The target is a bacterial FMN-binding protein. Its binding site here is a stretch of β-sheet, flanked by loops and helices, where exposed valines and a proline lie beside polar side chains and backbone groups.

Target sequence: MLDKKLLEVLTSPPDAAVAIVTQGKDGPHVVNSWNSYAQITEDDKILFPAGRMNETEQNIRANNRVKMTICNREVQGISYKGTGFLVIGTAEFAAKGPDYDTVKAKFPWARAALAIKVESAEQTL

Starting minibinder, 65 residues: DAELLAVYNFYVENGVLTVLVYEDDDGTLVVRVFYAPFGEDSDDDAREVFDSDDPEAIAAALVEE

The predicted pose of the binder on its target:
Amino acid sequence: MLDKKLLEVLTSPPDAAVAIVTQGKDGPHVVNSWNSYAQITEDDKILFPAGRMNETEQNIRANNRVKMTICNREVQGISYKGTGFLVIGTAEFAAKGPDYDTVKAKFPWARAALAIKVESAEQTL
Amino acid sequence: DAELLAVYNFYVENGVLTVLVYEDDDGTLVVRVFYAPFGEDSDDDAREVFDSDDPEAIAAALVEE
Repeated sequence: MLDKKLLEVLTSPPDAAVAIVTQGKDGPHVVNSWNSYAQITEDDKILFPAGRMNETEQNIRANNRVKMTICNREVQGISYKGTGFLVIGTAEFAAKGPDYDTVKAKFPWARAALAIKVESAEQTL
Repeated sequence: DAELLAVYNFYVENGVLTVLVYEDDDGTLVVRVFYAPFGEDSDDDAREVFDSDDPEAIAAALVEE
């Protein structure tokens, strides 16, 4: 079951950029998405629609460990308004199946779902 | 695997700059900066626009943007 505050950050306005970091051959690599694109599955995965993300896909196939950061300036943090999370997990790039179907239904332009199975989530503020 | 120390997002006029601070395999502190535009192409892999282990170059590059 995902952290309640993480869910609040992901599901609350305003929209904010998500940074998804993978291991590339020459160092860490970034793709961005948005918290408004995120969809949470019953088995505690976070789904993002993938249009291009070609380098990210290659990186995940070689090493499926990912880190994700997201903040929301309106969600109450530990001491101040505004909080964020560092999420660590393993990722799959699904071009078919239920995760793909879920993403494709909301984002017709998507070629795949980037599915992140959350292993840890740490509040950073 | 590189040891990722920090990730920062900066919103600029037409996109997001993502700054990664990490240690490479030799323990050298490296900064890489990626740019992703807003809009339809925002779901593409971010494009690397800076990569340096030199503190002066890092500071100069961040001020220039």

The binder lays its first three strands across target Ala17, Val21, Pro28 and Val30, while an acidic loop reaches target Arg52 through Thr56. Every replacement is made in the binder, on the current lead, which at first is the starting design. All structures and effects on binding come from computation, and none is measured experimentally.

## Candidate 1

The replacement p.Tyr11Lys removes a first-strand ring that rests on target Ala17 and hydrogen-bonds to its backbone. Once it is introduced, the predicted interaction stays about the same. The variant has no reliable pose, so contacts cannot explain this tolerance. The starting design remains the lead.

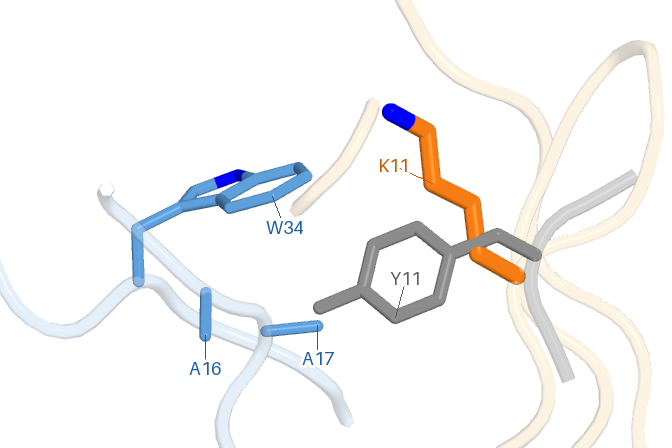
Close-up of p.Tyr11Lys, with the old side chain gray, the new one orange, and target Ala16, Ala17 and Trp34 blue. Only one of the repeated predictions is pictured each time, with dashes for its possible hydrogen bonds; only those that persist from model to model count as bonds in the text.

## Candidate 2

In the acidic loop, p.Ser42Phe replaces a serine that only grazes target Asn32 and Trp34. The model says this greatly strengthens the interface. Phe42 packs against both residues and target Ala17, probably covering surface that serine leaves open. Binder Phe34 gains target Pro28 and binder Asp44 bonds to the target Met53 backbone, although binder Val16, Thr18 and Asp43 give up contacts. This becomes the current lead.

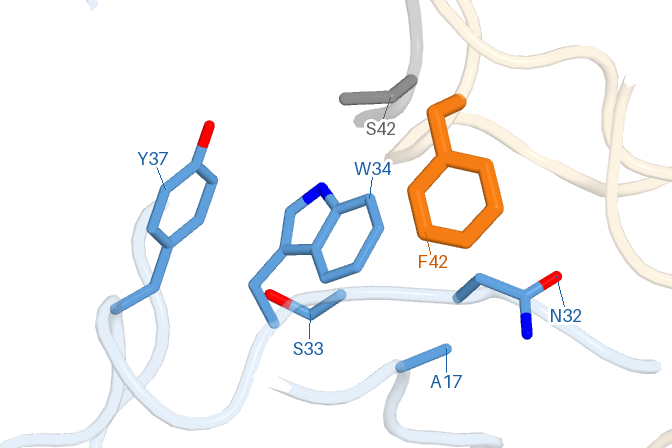
Binder p.Ser42Phe among target Ala17, Asn32 and Trp34.

## Candidate 3

This candidate combines p.Arg32Gln, p.Phe34Ile and p.Asp44Leu. On the third strand, Arg32 forms a salt bridge with target Asp26 and bonds to nearby backbone, while Phe34 covers target Pro28 through Val30. Loop residue Asp44 pairs with target Arg52. The predicted call on the trio: far worse. No dependable pose emerges. Lost charge pairing is a plausible cause, but the effects cannot be separated. The lead stands.

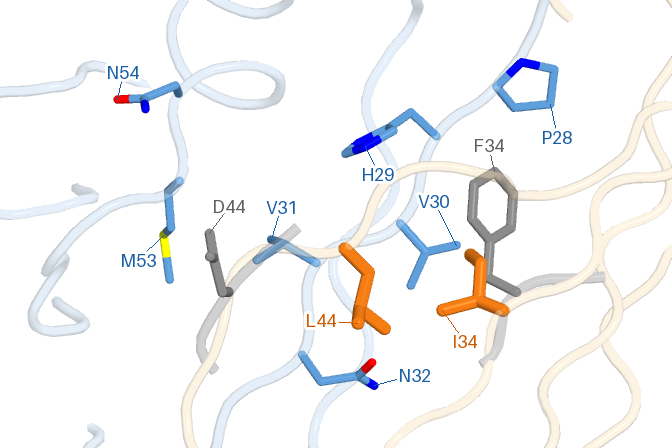
Binder p.Asp44Leu and p.Phe34Ile, laid onto the earlier pose, near target His29, Val30 and Met53.

## Candidate 4

Here p.Leu4Tyr alters a first-strand contact with target Val21 and Lys67, and p.Phe42His alters the ring against target Ala17, Asn32 and Trp34. Carrying both, the binder forms a far weaker predicted interaction than the current lead, and its placement is uncertain. Tyrosine may be too bulky, or histidine too polar, for these surfaces. Neither is kept.

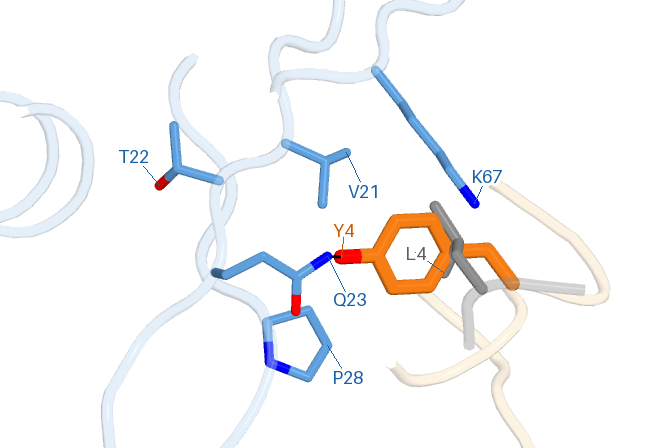
Binder p.Leu4Tyr beside target Val21, Pro28 and Lys67.

## Candidate 5

The replacements are p.Ala36Arg and p.Ala46Ser. Third-strand Ala36 touches target Asn32, and loop Ala46 sits against target Val30, their backbones hydrogen-bonded. There is reason to expect far weaker binding from this pair. The new contacts are unresolved, though either larger side chain could crowd a close approach between the chains. Both are dropped.

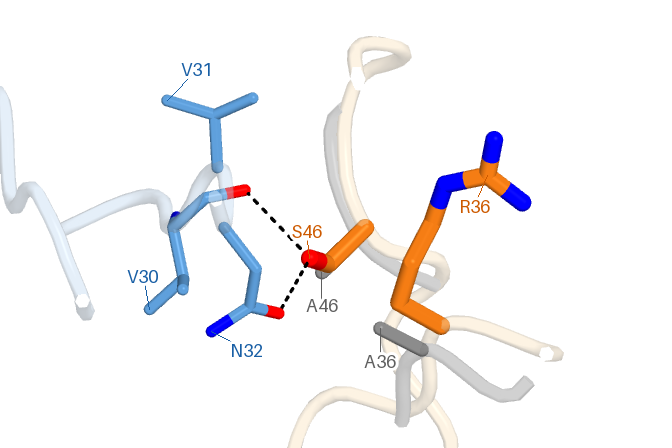
Binder p.Ala46Ser and p.Ala36Arg with target Val30, Val31 and Asn32.

## Candidate 6

Next come p.Leu4Ile, p.Val33Ile and p.Ala36Ser, all on strands. Leu4 meets target Val21 and Lys67, Val33 has no steady partner, and Ala36 meets target Asn32. Once these are introduced, the modelled interaction strengthens.

Ile4 keeps its partners and adds target Pro28 and a backbone hydrogen bond to target Lys67. Ser36 hydrogen-bonds to target Asn32, as does binder Thr18, and binder Ala2 engages target Gln23 and Pro28. Ile33 stays off the interface. Altered branching and a small hydroxyl may both improve the fit, but neither is tested alone. All three enter the current lead.

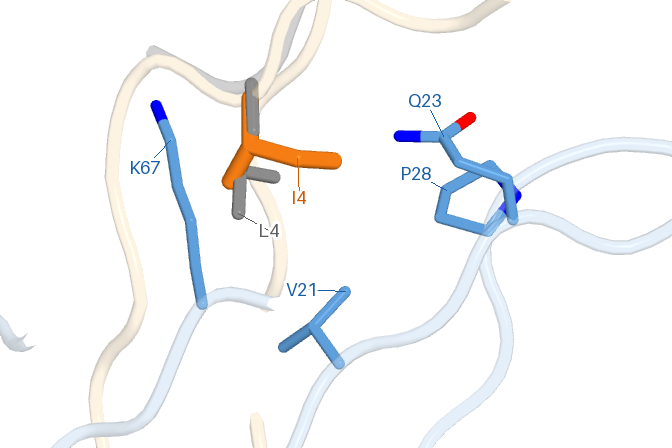
Binder p.Leu4Ile among target Val21, Gln23, Pro28 and Lys67.

## Candidate 7

This set is p.Arg32Pro, p.Asp45Ala and p.Ala46Gly. Arg32 bonds to the backbone of target Asp26 and Pro28, and Ala46 pairs with target Val30. Loop residue Asp45 hydrogen-bonds to target His29, Thr56 and the backbone of Asn54 through Thr56. The model says the set greatly weakens the interface.

Pro32 and Ala45 hold no steady contacts, Gly46 merely brushes target His29 and Val30, and binder Asp44 loses its salt bridge. Stripping out polar anchors probably contributes, and proline may also distort the strand. The lead is unchanged.

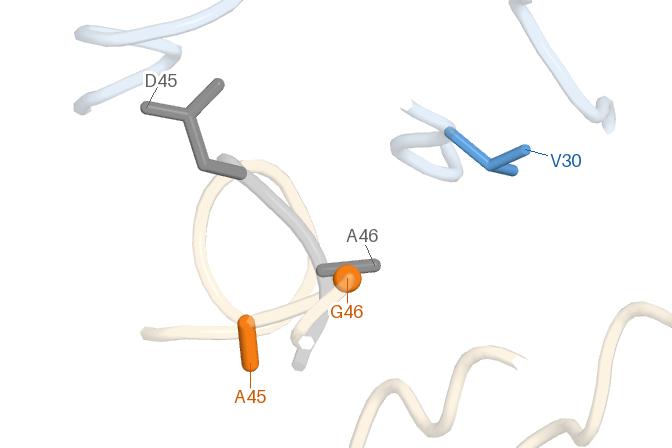
Binder p.Asp45Ala and p.Ala46Gly near target Val30, with the old binder laid onto the new pose.

## Candidate 8

The replacements p.Arg32Tyr, p.Asp43Tyr and p.Ala46Met change residues that meet, respectively, the target backbone at Asp26 and Pro28, target Tyr37 and target Val30. The computed call: far worse. The complex cannot be placed with confidence. Extra bulk in the loop or loss of arginine's hydrogen bonds could be responsible. None is retained.

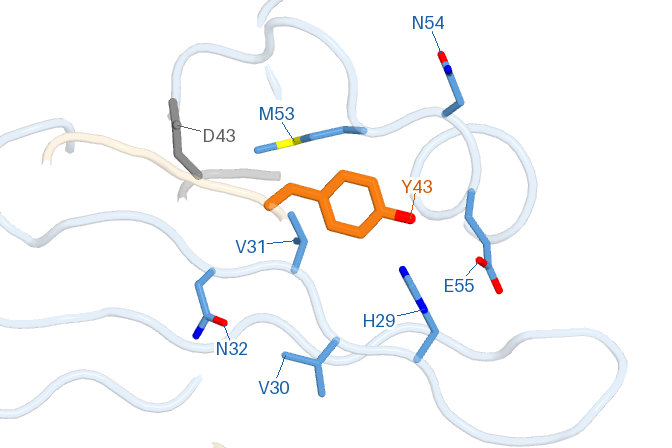
Binder p.Asp43Tyr, laid onto the earlier pose, with target Val31, Asn32 and Met53.

## Candidate 9

At the N-terminus, p.Asp1Ser replaces a residue hydrogen-bonded to target Asn63, while p.Ile58Val changes a helix position with no steady target contact. Carrying both, the binder forms a stronger predicted interaction than the current lead. Ser1 now rests against target Gln23, and Val58 remains off the interface. A small neutral side chain may settle more easily here, but the contacts do not clearly explain the gain or apportion it. This becomes the current lead.

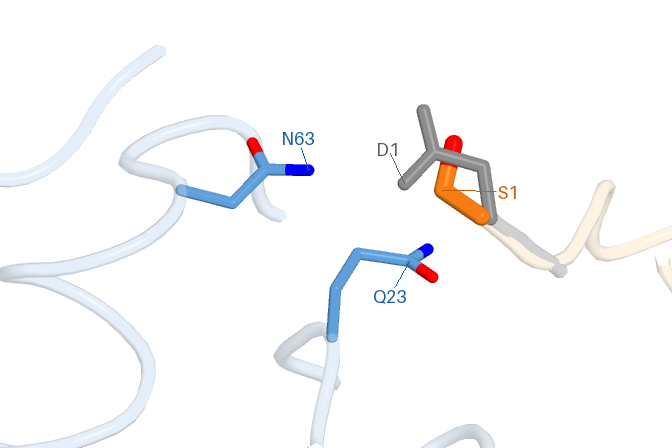
Binder p.Asp1Ser with target Gln23 and Asn63.

## Candidate 10

Here p.Val7Ile enlarges a first-strand residue touching target Val21 and Thr69, and p.Glu48Leu changes a fourth-strand residue without a steady partner. Binding is expected to be neither appreciably stronger nor weaker. Ile7 keeps the same partners and Leu48 finds none, suggesting that the extra hydrocarbon adds little. Binder Arg32 gains a salt bridge to target Asp26 and contact with target Pro28, without net benefit. The lead stays.

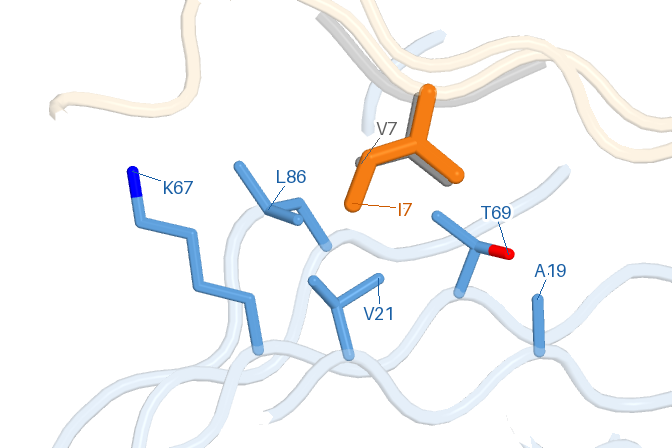
Binder p.Val7Ile near target Ala19, Val21 and Thr69.

## Candidate 11

This candidate pairs p.Leu20Tyr with p.Ser36Asn. Second-strand Leu20 nestles among target Val21, Pro28 and Val30, and Ser36 bonds to target Asn32. Once the pair is introduced, the predicted interaction weakens sharply, leaving no trustworthy pose. Tyrosine may overfill the nonpolar patch, or position 36 may lack room, as could also be true for arginine in candidate 5. Both are discarded.

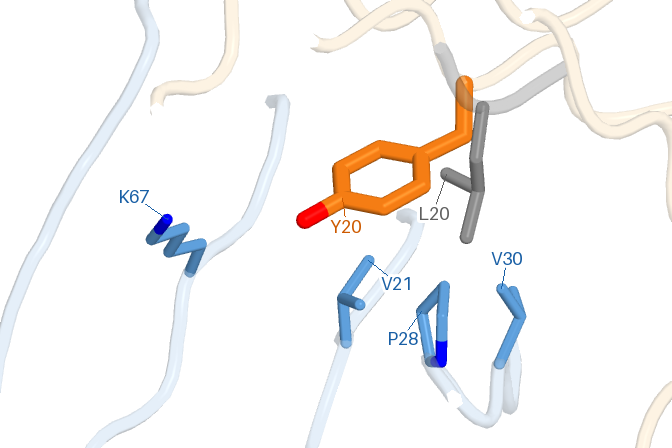
Binder p.Leu20Tyr among target Val21, Pro28 and Val30.

## Candidate 12

The replacements are p.Ala2Asp, p.Ile4Leu and p.Tyr11Asp. Near the N-terminus, Ala2 bonds through its backbone to target Gln23 and touches target Pro28. Ile4 contacts target Val21, Pro28 and Lys67, and Tyr11 meets target Ala17. The model says the combination greatly weakens the interface.

Asp2 only skims the target, Leu4 loses target Pro28 and the bond to target Lys67, and Asp11 holds no steady contact. The binder's N-terminal edge seems to loosen, though no single replacement can be blamed. The lead holds.

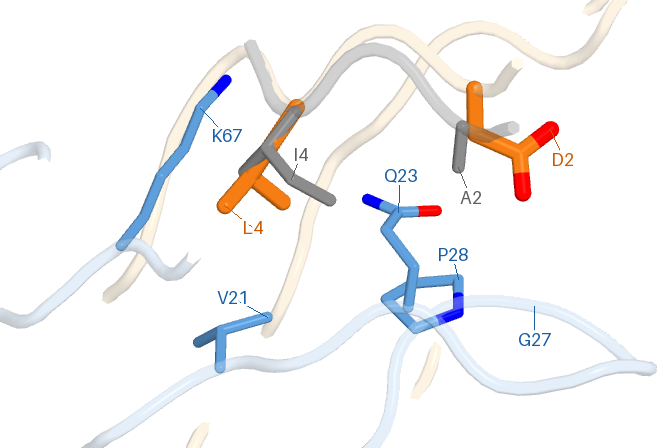
Binder p.Ile4Leu and p.Ala2Asp beside target Val21, Gln23, Pro28 and Lys67.

## Candidate 13

Now p.Asp44Leu appears alone. Asp44 forms a salt bridge with target Arg52 and hydrogen-bonds to the backbones of target Asn32 and Met53. The predicted call: far worse. Leu44 still leans on the arginine, but those polar links disappear, and a new backbone bond from binder Asp43 to target Met53 does not compensate. Packing alone apparently cannot replace the carboxylate, which may also help explain candidate 3. Asp44 stays.

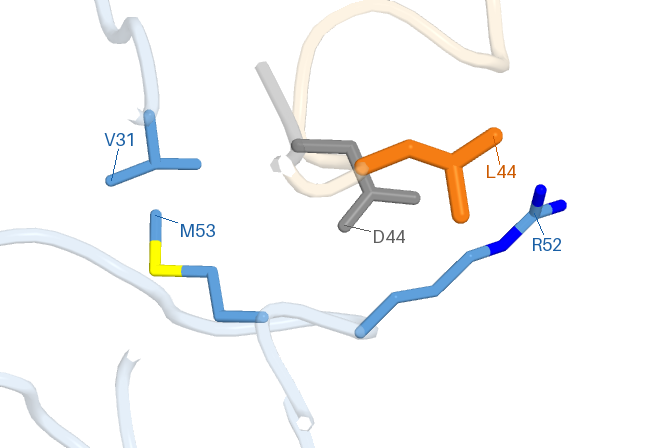
Binder p.Asp44Leu with target Val31, Arg52 and Met53.

## Candidate 14

This set joins p.Arg32Ala, p.Phe34Tyr and p.Asp44Glu. Arg32 bonds to target backbone at Asp26 and Pro28, Phe34 covers target His29 and Val30, and Asp44 pairs with target Arg52. Carrying all three, the binder forms a far weaker modelled interaction than the current lead, with no settled pose. Glutamate preserves the charge but may misplace it. The shortened residue 32 or the added hydroxyl could equally matter. The set is dropped.

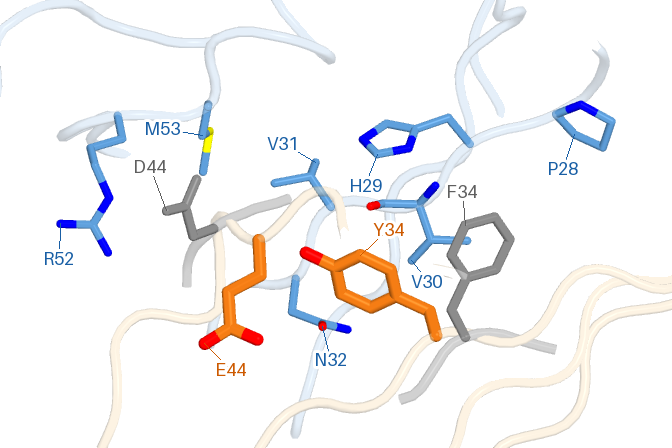
Binder p.Asp44Glu and p.Phe34Tyr, laid onto the earlier pose, near target His29, Val30 and Arg52.

## Candidate 15

Here the replacements are p.Asn9Met, p.Phe34Ile and p.Asp45Arg. First-strand Asn9 lightly brushes target Ala17 through Ala19 and Thr69, Phe34 covers target His29 and Val30, and Asp45 bonds to target His29 and Asn54 through Thr56. There is reason to expect far weaker binding.

The new geometry is uncertain. Aspartate suits the exposed backbone NH groups at the start of a helix, and arginine's side chain cannot accept their hydrogen bonds. That is a likely cause, although the other replacements may contribute. The lead is kept.

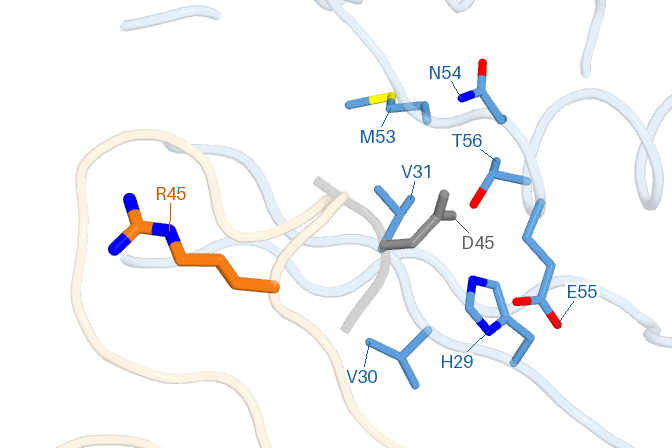
Binder p.Asp45Arg, laid onto the earlier pose, with target His29, Asn54, Glu55 and Thr56.

## Candidate 16

This candidate carries p.Ala2Glu, p.Val7Ile and p.Asp43Met. Ala2 meets target Gln23 and Pro28, Val7 meets target Val21 and Thr69, and Asp43 meets target Tyr37. Once these are introduced, the computed interaction weakens greatly.

Glu2 scarcely reaches the target, Ile7 keeps its partners, and Met43 shifts to target Asn32 and Ser33. Binder Ser1, Ile4 and Phe42 also shed contacts. Since Ile7 is tolerated in candidate 10, positions 2 and 43 are the likelier causes. Nothing carries forward.

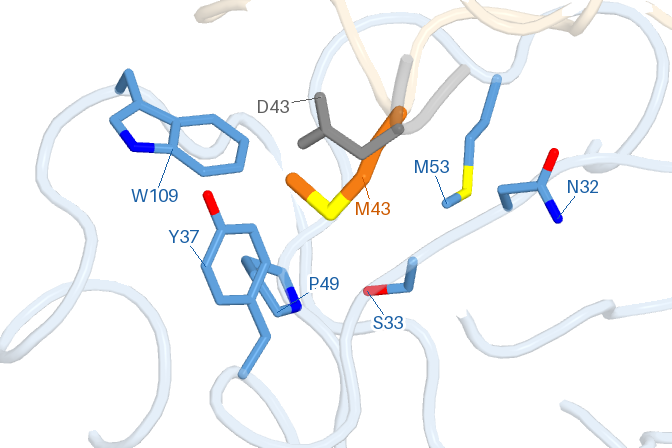
Binder p.Asp43Met among target Asn32, Ser33 and Tyr37.

## Candidate 17

Both p.Asp26Glu and p.Phe38Tyr fall in loops. The binder's Asp26 has no steady partner, while Phe38 lies against target Trp34. The model says the pair weakens the interface. Glu26 remains off the target and Tyr38 keeps the tryptophan, while contact with target Ala17 passes from binder Phe42 to binder Val16. The hydroxyl may nudge the loop, but these contacts give no clear explanation. The lead is unchanged.

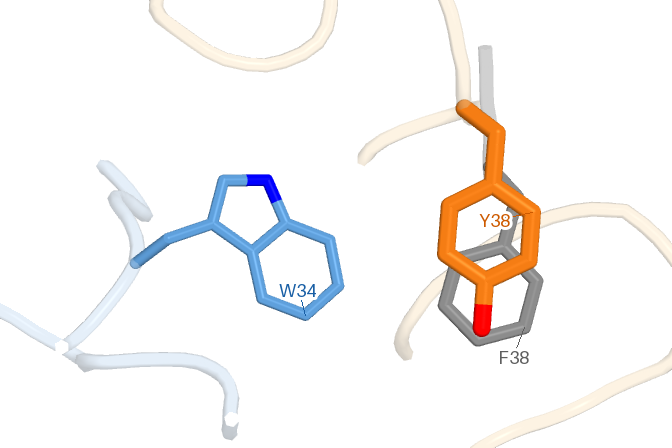
Binder p.Phe38Tyr beside target Trp34.

## Candidate 18

On its own, p.Ala2Asp replaces the alanine that touches target Pro28 and bonds through its backbone to target Gln23. The predicted call: worse. Asp2 keeps the proline contact but loses the hydrogen bond. Binder Ser1 also leaves target Gln23, and binder Ile4 loses its bond to target Lys67. A larger, acidic side chain seems to unseat the N-terminus, consistent with candidates 12 and 16, whose steeper losses probably involve their other replacements. Ala2 stays.

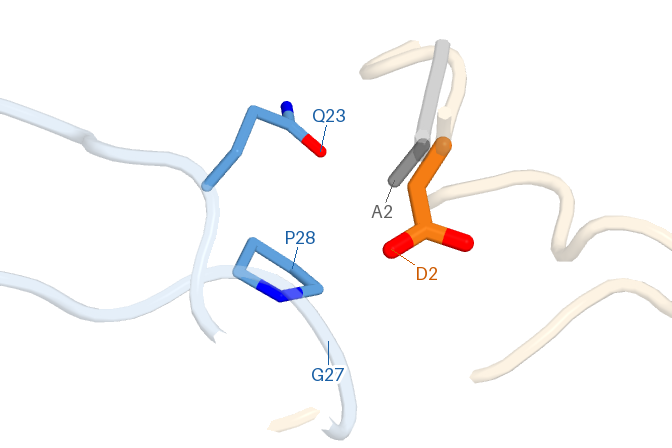
Binder p.Ala2Asp near target Gln23, Gly27 and Pro28.

## What the predictions favor

Candidate 9 is the best design overall, with far better predicted binding than the start. It carries p.Asp1Ser, p.Leu4Ile, p.Val33Ile, p.Ala36Ser, p.Ser42Phe and p.Ile58Val.

Final sequence: SAEILAVYNFYVENGVLTVLVYEDDDGTLVVRIFYSPFGEDFDDDAREVFDSDDPEAVAAALVEE

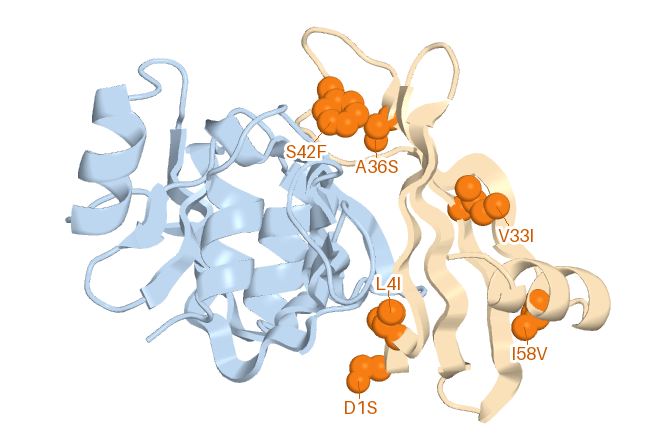
The whole final complex, with the target pale blue, the binder pale orange and side chains that differ from the start as orange spheres.

The predictions favor nonpolar strand residues over target Val21, Pro28 and Val30: aliphatic side chains at binder positions 4, 7 and 20, and rings at 22 and 34. Binder Phe38 and Phe42 cover target Trp34, and Phe42 provides the only gain traced to a single replacement.

Around that packing, they favor well-placed polar groups: binder Asp44 at target Arg52, binder Asp45 at the helix beginning with target Asn54, binder Arg32 along the target backbone, and a small hydroxyl at binder position 36 facing target Asn32. Small neutral residues suit the binder's N-terminus.

The clearest things to avoid, according to the model, are leucine in place of binder Asp44 and aspartate at binder position 2. Combinations that remove binder Arg32, Phe34 or Asp45, or put bulky side chains at positions 4, 20, 36, 43 or 46, also fare poorly, though the individual cost of each change remains unknown.